User: The target is an HTH merR-type domain-containing protein.

Target sequence: MDGDTLFTIGALTRRTGLTVKTIRFHSDTGIVPPTDRSPAGHRLYAIGALARLDLVRTLRDLGLDLAVILQVLDREVSVPEVAGAHADALEVQIRTLRLRRAVL

Starting antibody Fv, numbered sequentially along each chain: VH: QVQLQQWGAGLLKPSETLSLTCGVYGESVSSHDWSWVRQPPGKRLEWIGEIFHDGLTDYHPSLKSRVTISLDMSKNQFSLNLTSVTAADTAVYFCARTGGPEQARLDPWGQGTLVTVSS VL: DIQMTQSPSFVSASVGDRVTITCRASQGISKFLAWYQQKPGKAPKLVIYAASNLHSGVPSRFSGSGSGTEFTLTISSLQPEDFATYYCQHGYDNPSFGQGTKLEIK

Predicted complex (target, then binder):
């Protein structure tokens, strides 16, 4: 039954805590495309959109940019590959910030 | 050619409710999404919130508990209510049309209303 | 939340000069950035949307570029009427504006 249920953007905001604008932005940019549209033209999403929105939010919270997130969602790169590359980039930033602090 | 005109009281005492209305001329209020933005004296523009043509709203988190944005289809207007004002709410308030779904651009803007909250 | 940082905060320039203003986002926003011109006592006016699209009625001396986190507004030959404060604004989630760049004409 849940696989047949379609969610409006309003339903998604209540379940995810994300704003209407954020969900519309990800929908319009192809990051989380709608599954269908109602006869009135409203965007409708299958239950898989909840997991996809949560993954996008998690990856954004880790500091990944939208282009990389889309590659993960399109399965062009794996989560371990992205996590490893991101951890390496963060290590470089940490070294840079420590150098700046030492000069202050 | 779309025009926005706004009105409402510009002088408030602390704890009062700010109430502004924006009239939409040249298109239906149901055809686009609508925003309120404010600018405190000498400071940057601050987005307050948006009402979408389907009646959904987004509000700035720092204002969410005090703000309501509403549509009035019969008068072709949208409005801003901000409760429990303080001196920190003194600003010029603007209404604006939000562009299409992919572009959170603001055009056109209303003329602005200076709202002063006395100390 | 995404922070927008503009530089420089002030530009003093002469008529005919080329002026470039930059805007940096704390996270990637693709091309979803707008530029506004605001004169004292007036509402902002849209100049550029979607990073590089010139708004209708805006002179062709204005141009925008950028994607991701770094964006520029360029005025190729400054005119007296270009005196104003310029703001960038992202449209990814809850919109926010840069702190502004005041352009003064000598």

Model: Every structure and binding outcome here is computed rather than measured.

User: Does VH Asp33 to Ser compromise recognition of the target?

Model: Yes, predicted recognition is compromised. In CDR-H1, VH Asp33 forms a salt bridge with target Arg24. Serine has no charge to offer that arginine, which is a likely cause, although the mutant cannot be placed reliably on the target. The starting design remains the parent sequence.

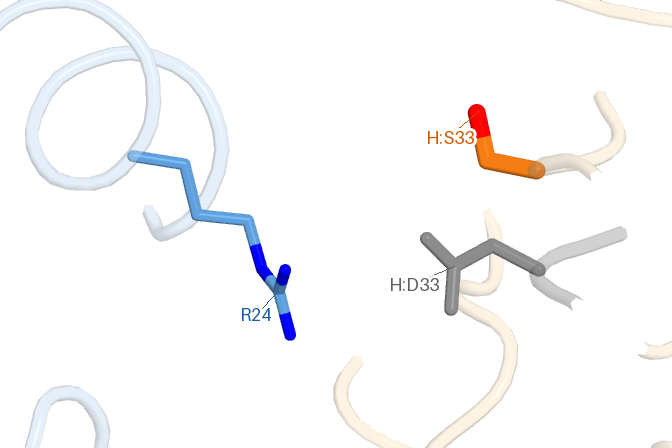
VH Asp33 to Ser beside target Arg24, with the old side chain gray, the new one orange and target residues blue. Dashes in these pictures mark polar contacts in a single prediction; the description keeps to bonds found in a majority of the models.

User: Will the target be bound less tightly after VL Asn94 to Tyr?

Model: No, it is predicted to be bound more tightly. The asparagine in CDR-L3 only grazes target Thr19, whereas tyrosine packs against it. The larger ring probably covers threonine surface that the short amide leaves exposed. This mutant becomes the parent sequence.

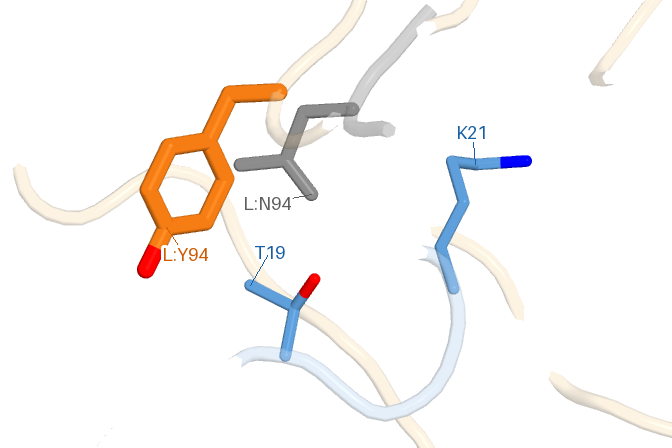
VL Asn94 to Tyr, with target Thr19 and Lys21.

User: If VL Ile29 were changed to Leu, would binding suffer?

Model: No, modelled binding would actually improve. The isoleucine in CDR-L1 has no lasting target contact, while the leucine hydrogen-bonds through its backbone to target Asp65. Since the side chain does not make this bond, its different branching may act by adjusting the loop.

Elsewhere, VH Asp58 gains packing on target Lys21, VH Gln103 bonds to that lysine's backbone, and VH Pro101 meets target Asp28. VH Leu56 leaves target Ile9, and VL Phe32 leaves target Leu66. The substitution joins VL Tyr94 in the parent sequence.

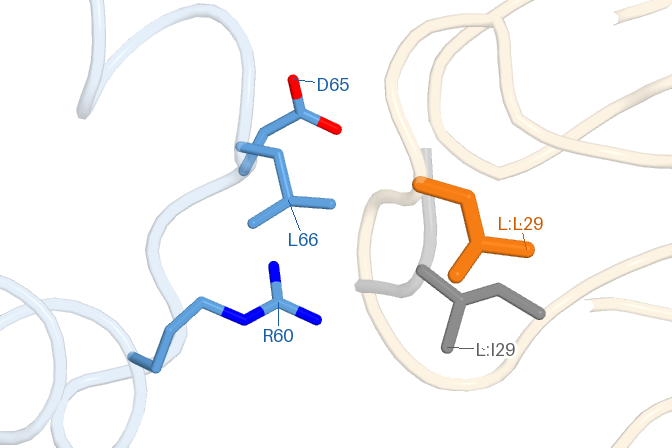
VL Ile29 to Leu, with target Arg60, Asp65 and Leu66.

User: Should VH Pro101 to Gln with VL Ser30 to Tyr be considered a gain-of-binding mutant?

Model: No, it loses predicted binding. In CDR-H3, glutamine rests against target Asp28 as proline does. VL Ser30 makes a backbone hydrogen bond to target Asp65 and lies against target Leu66 and Ala67. Tyrosine keeps the alanine contact and reaches target Leu70, but gives up the other two. Its bulk may shift CDR-L1, though this pair alone cannot show which substitution is responsible. Neither is kept.

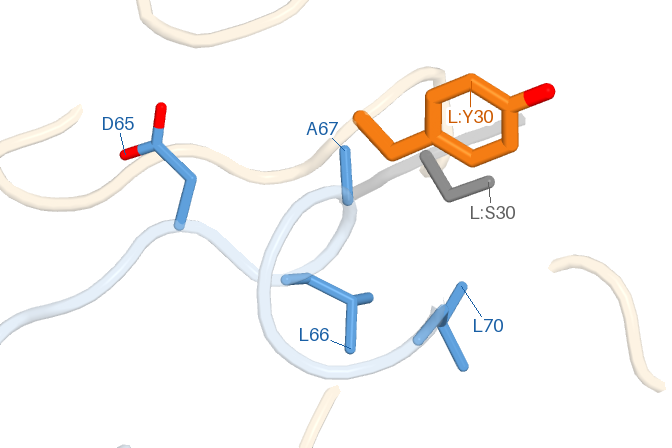
VL Ser30 to Tyr, with target Asp65, Leu66, Ala67 and Leu70.

User: Does VH Asp54 to Thr with VL Ser30 to Pro compromise recognition?

Model: Yes, predicted recognition is severely compromised. In the parent sequence, VH Asp54 in CDR-H2 only brushes target His42, while the backbone of VL Ser30 bonds to target Asp65. Proline has no backbone NH to donate and restricts loop shape, so it is a plausible cause. However, the mutant has no trustworthy modelled pose, and the threonine may also contribute. Both are dropped.

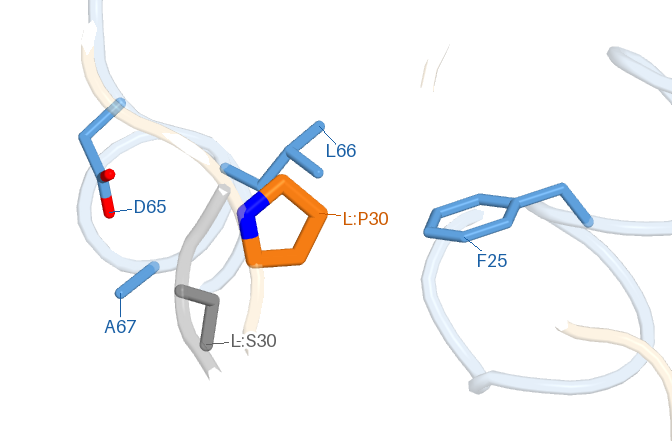
VL Ser30 to Pro, laid onto the parent sequence's pose, with target Phe25, Asp65, Leu66 and Ala67.

User: Will the target be bound less tightly after VH Glu102 to Gly and VL Gly91 to Leu?

Model: Yes, far less tightly in the prediction. VH Glu102 in CDR-H3 skims target Phe25 and Thr29, and glycine holds no stable contact. VL Gly91 in CDR-L3 lightly touches target Lys21 and Phe25, and leucine brushes only the lysine. Among other shifts, VL Gln27 loses its hydrogen bond to target Arg60.

Such faint contacts at the substituted sites hardly explain so large a drop. Adding one glycine and removing another may alter how the loops sit. The parent sequence stays as it is.

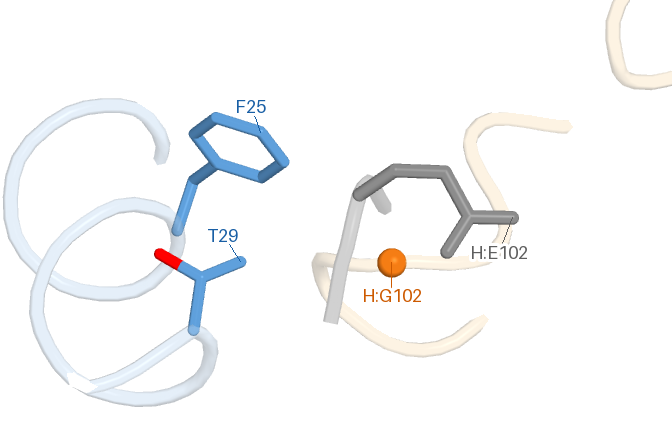
VH Glu102 to Gly, with target Phe25 and Thr29.

User: If VH Pro101 to Gln were made alone, would binding suffer?

Model: Yes, binding would be expected to suffer. Proline packs against target Asp28, whereas glutamine here only grazes that residue and target Phe25. The backbone bonds of CDR-L1 also rearrange. Proline's rigidity may help hold CDR-H3 in a useful shape. This substitution could account for the earlier loss alongside VL Ser30 to Tyr, so that tyrosine's own effect is unresolved. Proline stays.

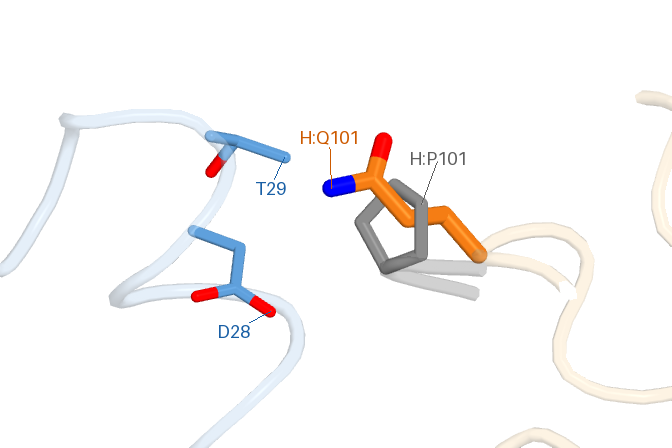
VH Pro101 to Gln, with target Asp28 and Thr29.

User: Should VH Gln103 to Glu be considered a gain-of-binding mutant?

Model: No, it is computed to lose binding. This CDR-H3 glutamine lies against target Lys21 and hydrogen-bonds to both its side chain and its backbone. Glutamate might seem a natural partner for lysine, yet it makes no persistent target contact. The site probably suits an amide, which can both donate and accept hydrogen bonds, whereas a carboxylate only accepts. Glutamine is retained.

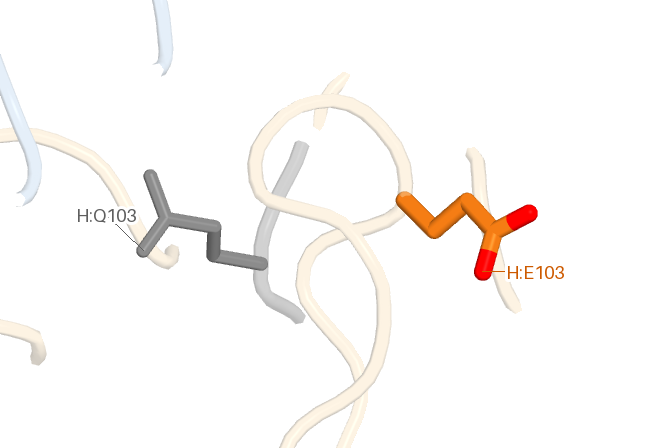
VH Gln103 to Glu, with the old binder laid onto the new pose and no target residue close enough to draw.

User: Does VL Asn53 to Lys compromise recognition of the target?

Model: Yes, modelled recognition is compromised. Neither residue at this CDR-L2 position holds a target contact, so local contacts do not explain the result. The changes lie in the other chain: CDR-H2 gains packing on target Ile9, Gly10 and His42, while VH contacts with target Lys21 and Asp28 are reduced. The effect is presumably indirect, and asparagine stays.

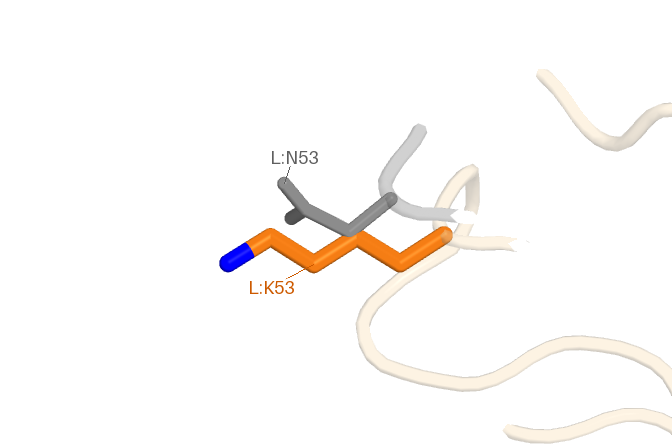
VL Asn53 to Lys, with no target residue near enough to show.

User: Will the target be bound less tightly after VL Ser30 to Asp?

Model: Yes, less tightly, according to the prediction. Aspartate still meets target Leu66, but loses serine's backbone bond to target Asp65 and its packing on target Ala67. A carboxylate may be repelled by the nearby target aspartate. Together with the less conclusive tyrosine and proline mutants, this suggests that the position suits a small, neutral residue with a free backbone NH. Serine is kept.

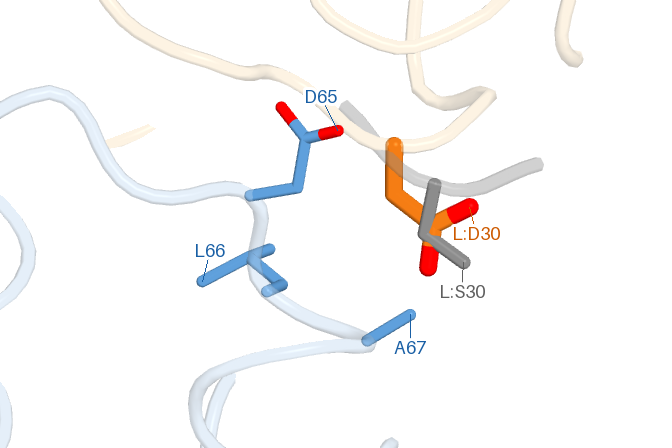
VL Ser30 to Asp, with target Asp65, Leu66 and Ala67.

User: If VL Tyr92 were changed to His, would binding suffer?

Model: Yes, predicted binding would suffer greatly. This CDR-L3 tyrosine nestles against target Phe25, His26 and Leu66 and hydrogen-bonds to that histidine. Its replacement contacts target Thr22 and Phe25, without the hydrogen bond or the reach to target Leu66. The smaller, more polar ring seems unable to span this largely nonpolar patch. Tyrosine remains in the parent sequence.

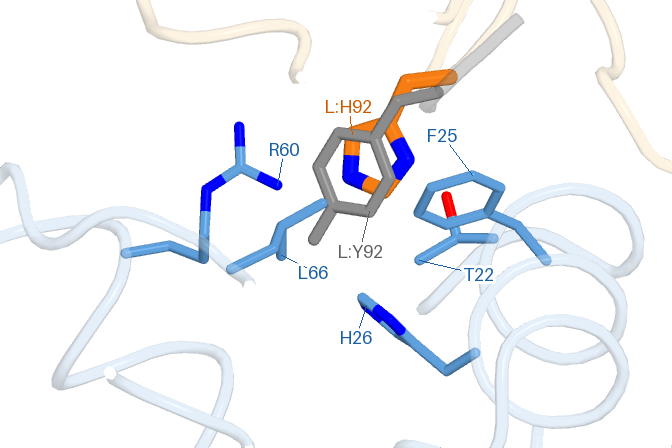
VL Tyr92 to His, with target Thr22, Phe25, His26, Arg60 and Leu66.

User: Should VH Gln103 to Tyr be considered a gain-of-binding mutant?

Model: No, it loses binding in the model. Glutamine's packing and hydrogen bonds with target Lys21 disappear, and tyrosine finds no stable partner. Since glutamate also loses these contacts, the position appears to favor a slender, neutral amide over either charge or aromatic bulk. The parent sequence is unchanged.

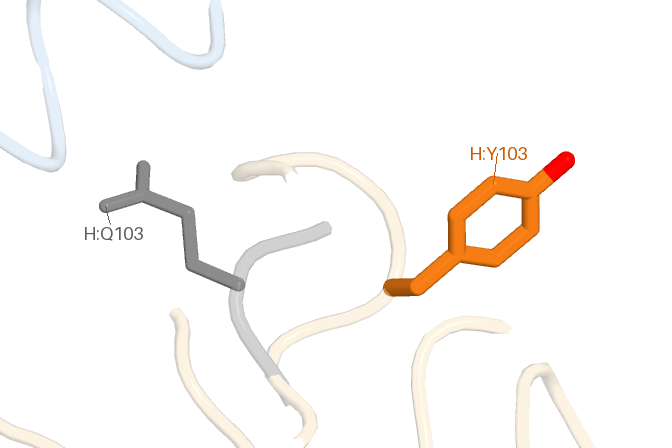
VH Gln103 to Tyr, with the old binder laid onto the new pose and no target residue within drawing range.

User: Does VL Phe32 to Leu compromise recognition of the target?

Model: No, predicted recognition is essentially unaffected. In CDR-L1, phenylalanine lies against target Phe25 and Thr29, while leucine lies against target Phe25 and Leu66. VH Pro101 and VH Glu102 also settle onto target Phe25, perhaps offsetting lost VH contacts with target Lys21 and Asp28. A hydrophobic side chain seems sufficient here, aromatic or not. With no clear gain, phenylalanine stays.

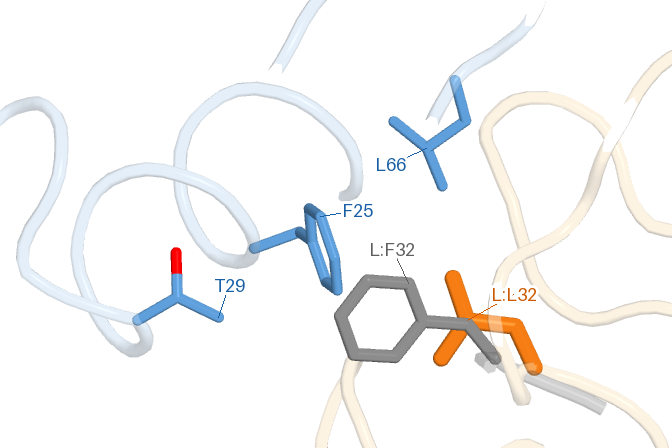
VL Phe32 to Leu, with target Phe25, Thr29 and Leu66.

User: Will the target be bound less tightly after VL Asp93 to Pro?

Model: Yes, it is expected to be bound less tightly. The CDR-L3 aspartate hydrogen-bonds to target Thr22, whereas proline only skims target Thr19, Lys21 and Thr22. VH Gln103 also loses its hold on target Lys21. Removing the polar side chain and constraining the loop may both contribute. Aspartate is retained.

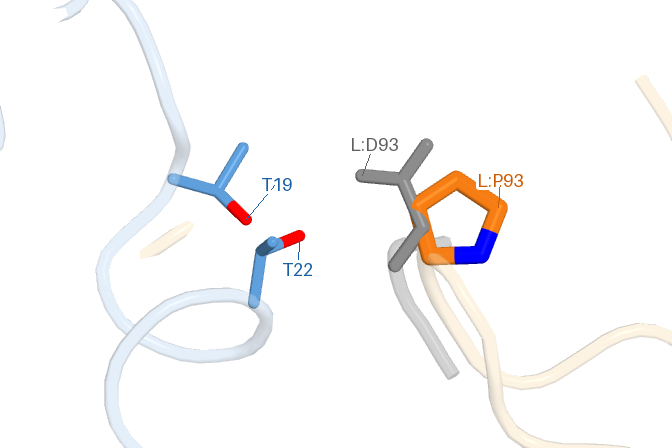
VL Asp93 to Pro, with target Thr19 and Thr22.

User: If VL Gly28 were changed to Ile, would binding suffer?

Model: Yes, computed binding would suffer. This CDR-L1 position keeps its backbone hydrogen bond to target Arg60, and isoleucine adds packing against target Asp65. Placing a nonpolar group against a carboxylate may cost that charge some hydration. VH Gln103 also loses hydrogen bonds to target Lys21, so the cause may not be wholly local. Glycine stays.

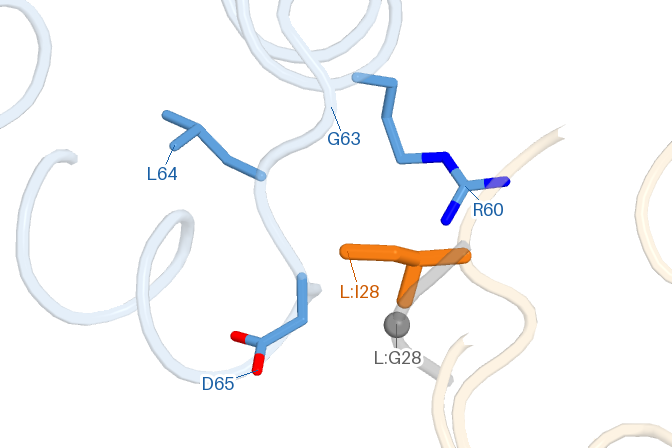
VL Gly28 to Ile, with target Arg60, Gly63, Leu64 and Asp65.

User: Should VH His53 to Asp with VL Gln27 to Trp be considered a gain-of-binding mutant?

Model: Yes, it gains predicted binding. In CDR-H2, histidine scarcely reaches target Arg24, whereas aspartate forms salt bridges with target Arg24 and Arg43. In CDR-L1, glutamine hydrogen-bonds to target Arg60. Tryptophan instead bonds to the backbone of target Leu64 and packs across target Leu64, Asp65, Leu66 and Ile69.

An acid plausibly suits the paired arginines, while the indole offers a hydrogen-bond donor and a broad nonpolar face. These gains apparently outweigh some lost VH contacts with target Lys21, but neither substitution can be credited alone. Both enter the parent sequence.

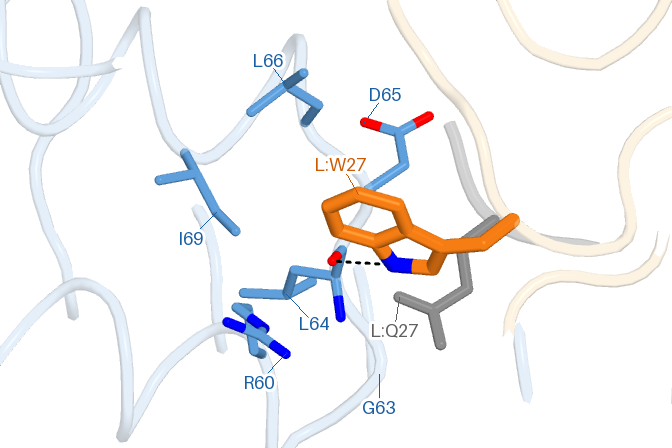
VL Gln27 to Trp, with target Arg60, Gly63, Leu64, Asp65, Leu66 and Ile69.

User: Which design is best overall?

Model: The best combines VH His53 to Asp with VL Gln27 to Trp, VL Ile29 to Leu and VL Asn94 to Tyr. It is predicted to bind far better than the starting design, and its interface is modelled with confidence.

Final sequence: VH: QVQLQQWGAGLLKPSETLSLTCGVYGESVSSHDWSWVRQPPGKRLEWIGEIFDDGLTDYHPSLKSRVTISLDMSKNQFSLNLTSVTAADTAVYFCARTGGPEQARLDPWGQGTLVTVSS VL: DIQMTQSPSFVSASVGDRVTITCRASWGLSKFLAWYQQKPGKAPKLVIYAASNLHSGVPSRFSGSGSGTEFTLTISSLQPEDFATYYCQHGYDYPSFGQGTKLEIK

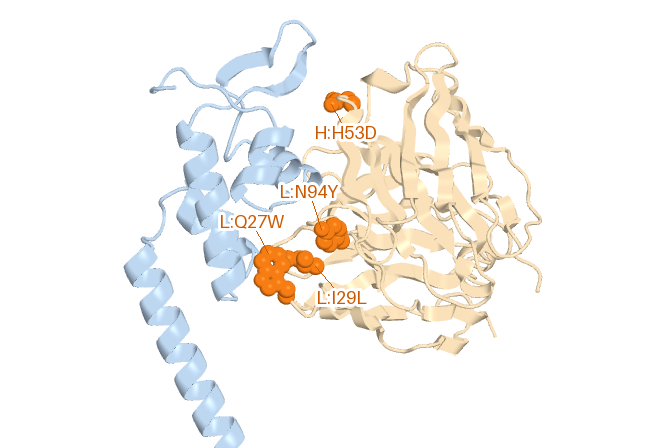
The whole final complex, with the target pale blue, the binder pale orange and side chains that differ from the start as orange spheres.

User: What does this target want from a binder?

Model: The predictions favor acids facing its basic residues: VH Asp33 at target Arg24, VH Asp53 at target Arg24 and Arg43, and VH Glu50, which is never varied, at target Lys21. They also favor large aromatics on its nonpolar surface, with VL Tyr92 spanning target Phe25, His26 and Leu66, and VL Trp27 covering target Leu64, Leu66 and Ile69. The support for VH Asp53 and VL Trp27 comes only as a pair.

Around these, the preferred residues are tyrosine at VL 94 against target Thr19, aspartate at VL 93 bonding to target Thr22, and glutamine at VH 103 beside target Lys21 and Arg24. VL 32 accepts phenylalanine or leucine. VL Gly28, VL Leu29, VL Ser30 and VH Pro101 are favored too, probably in part for loop shape.

The predictions disfavor removing the acid at VH 33, putting histidine at VL 92 or proline at VL 93, adding bulk at VL 28 or VH 103, and introducing charge at VL 30, VL 53 or VH 103.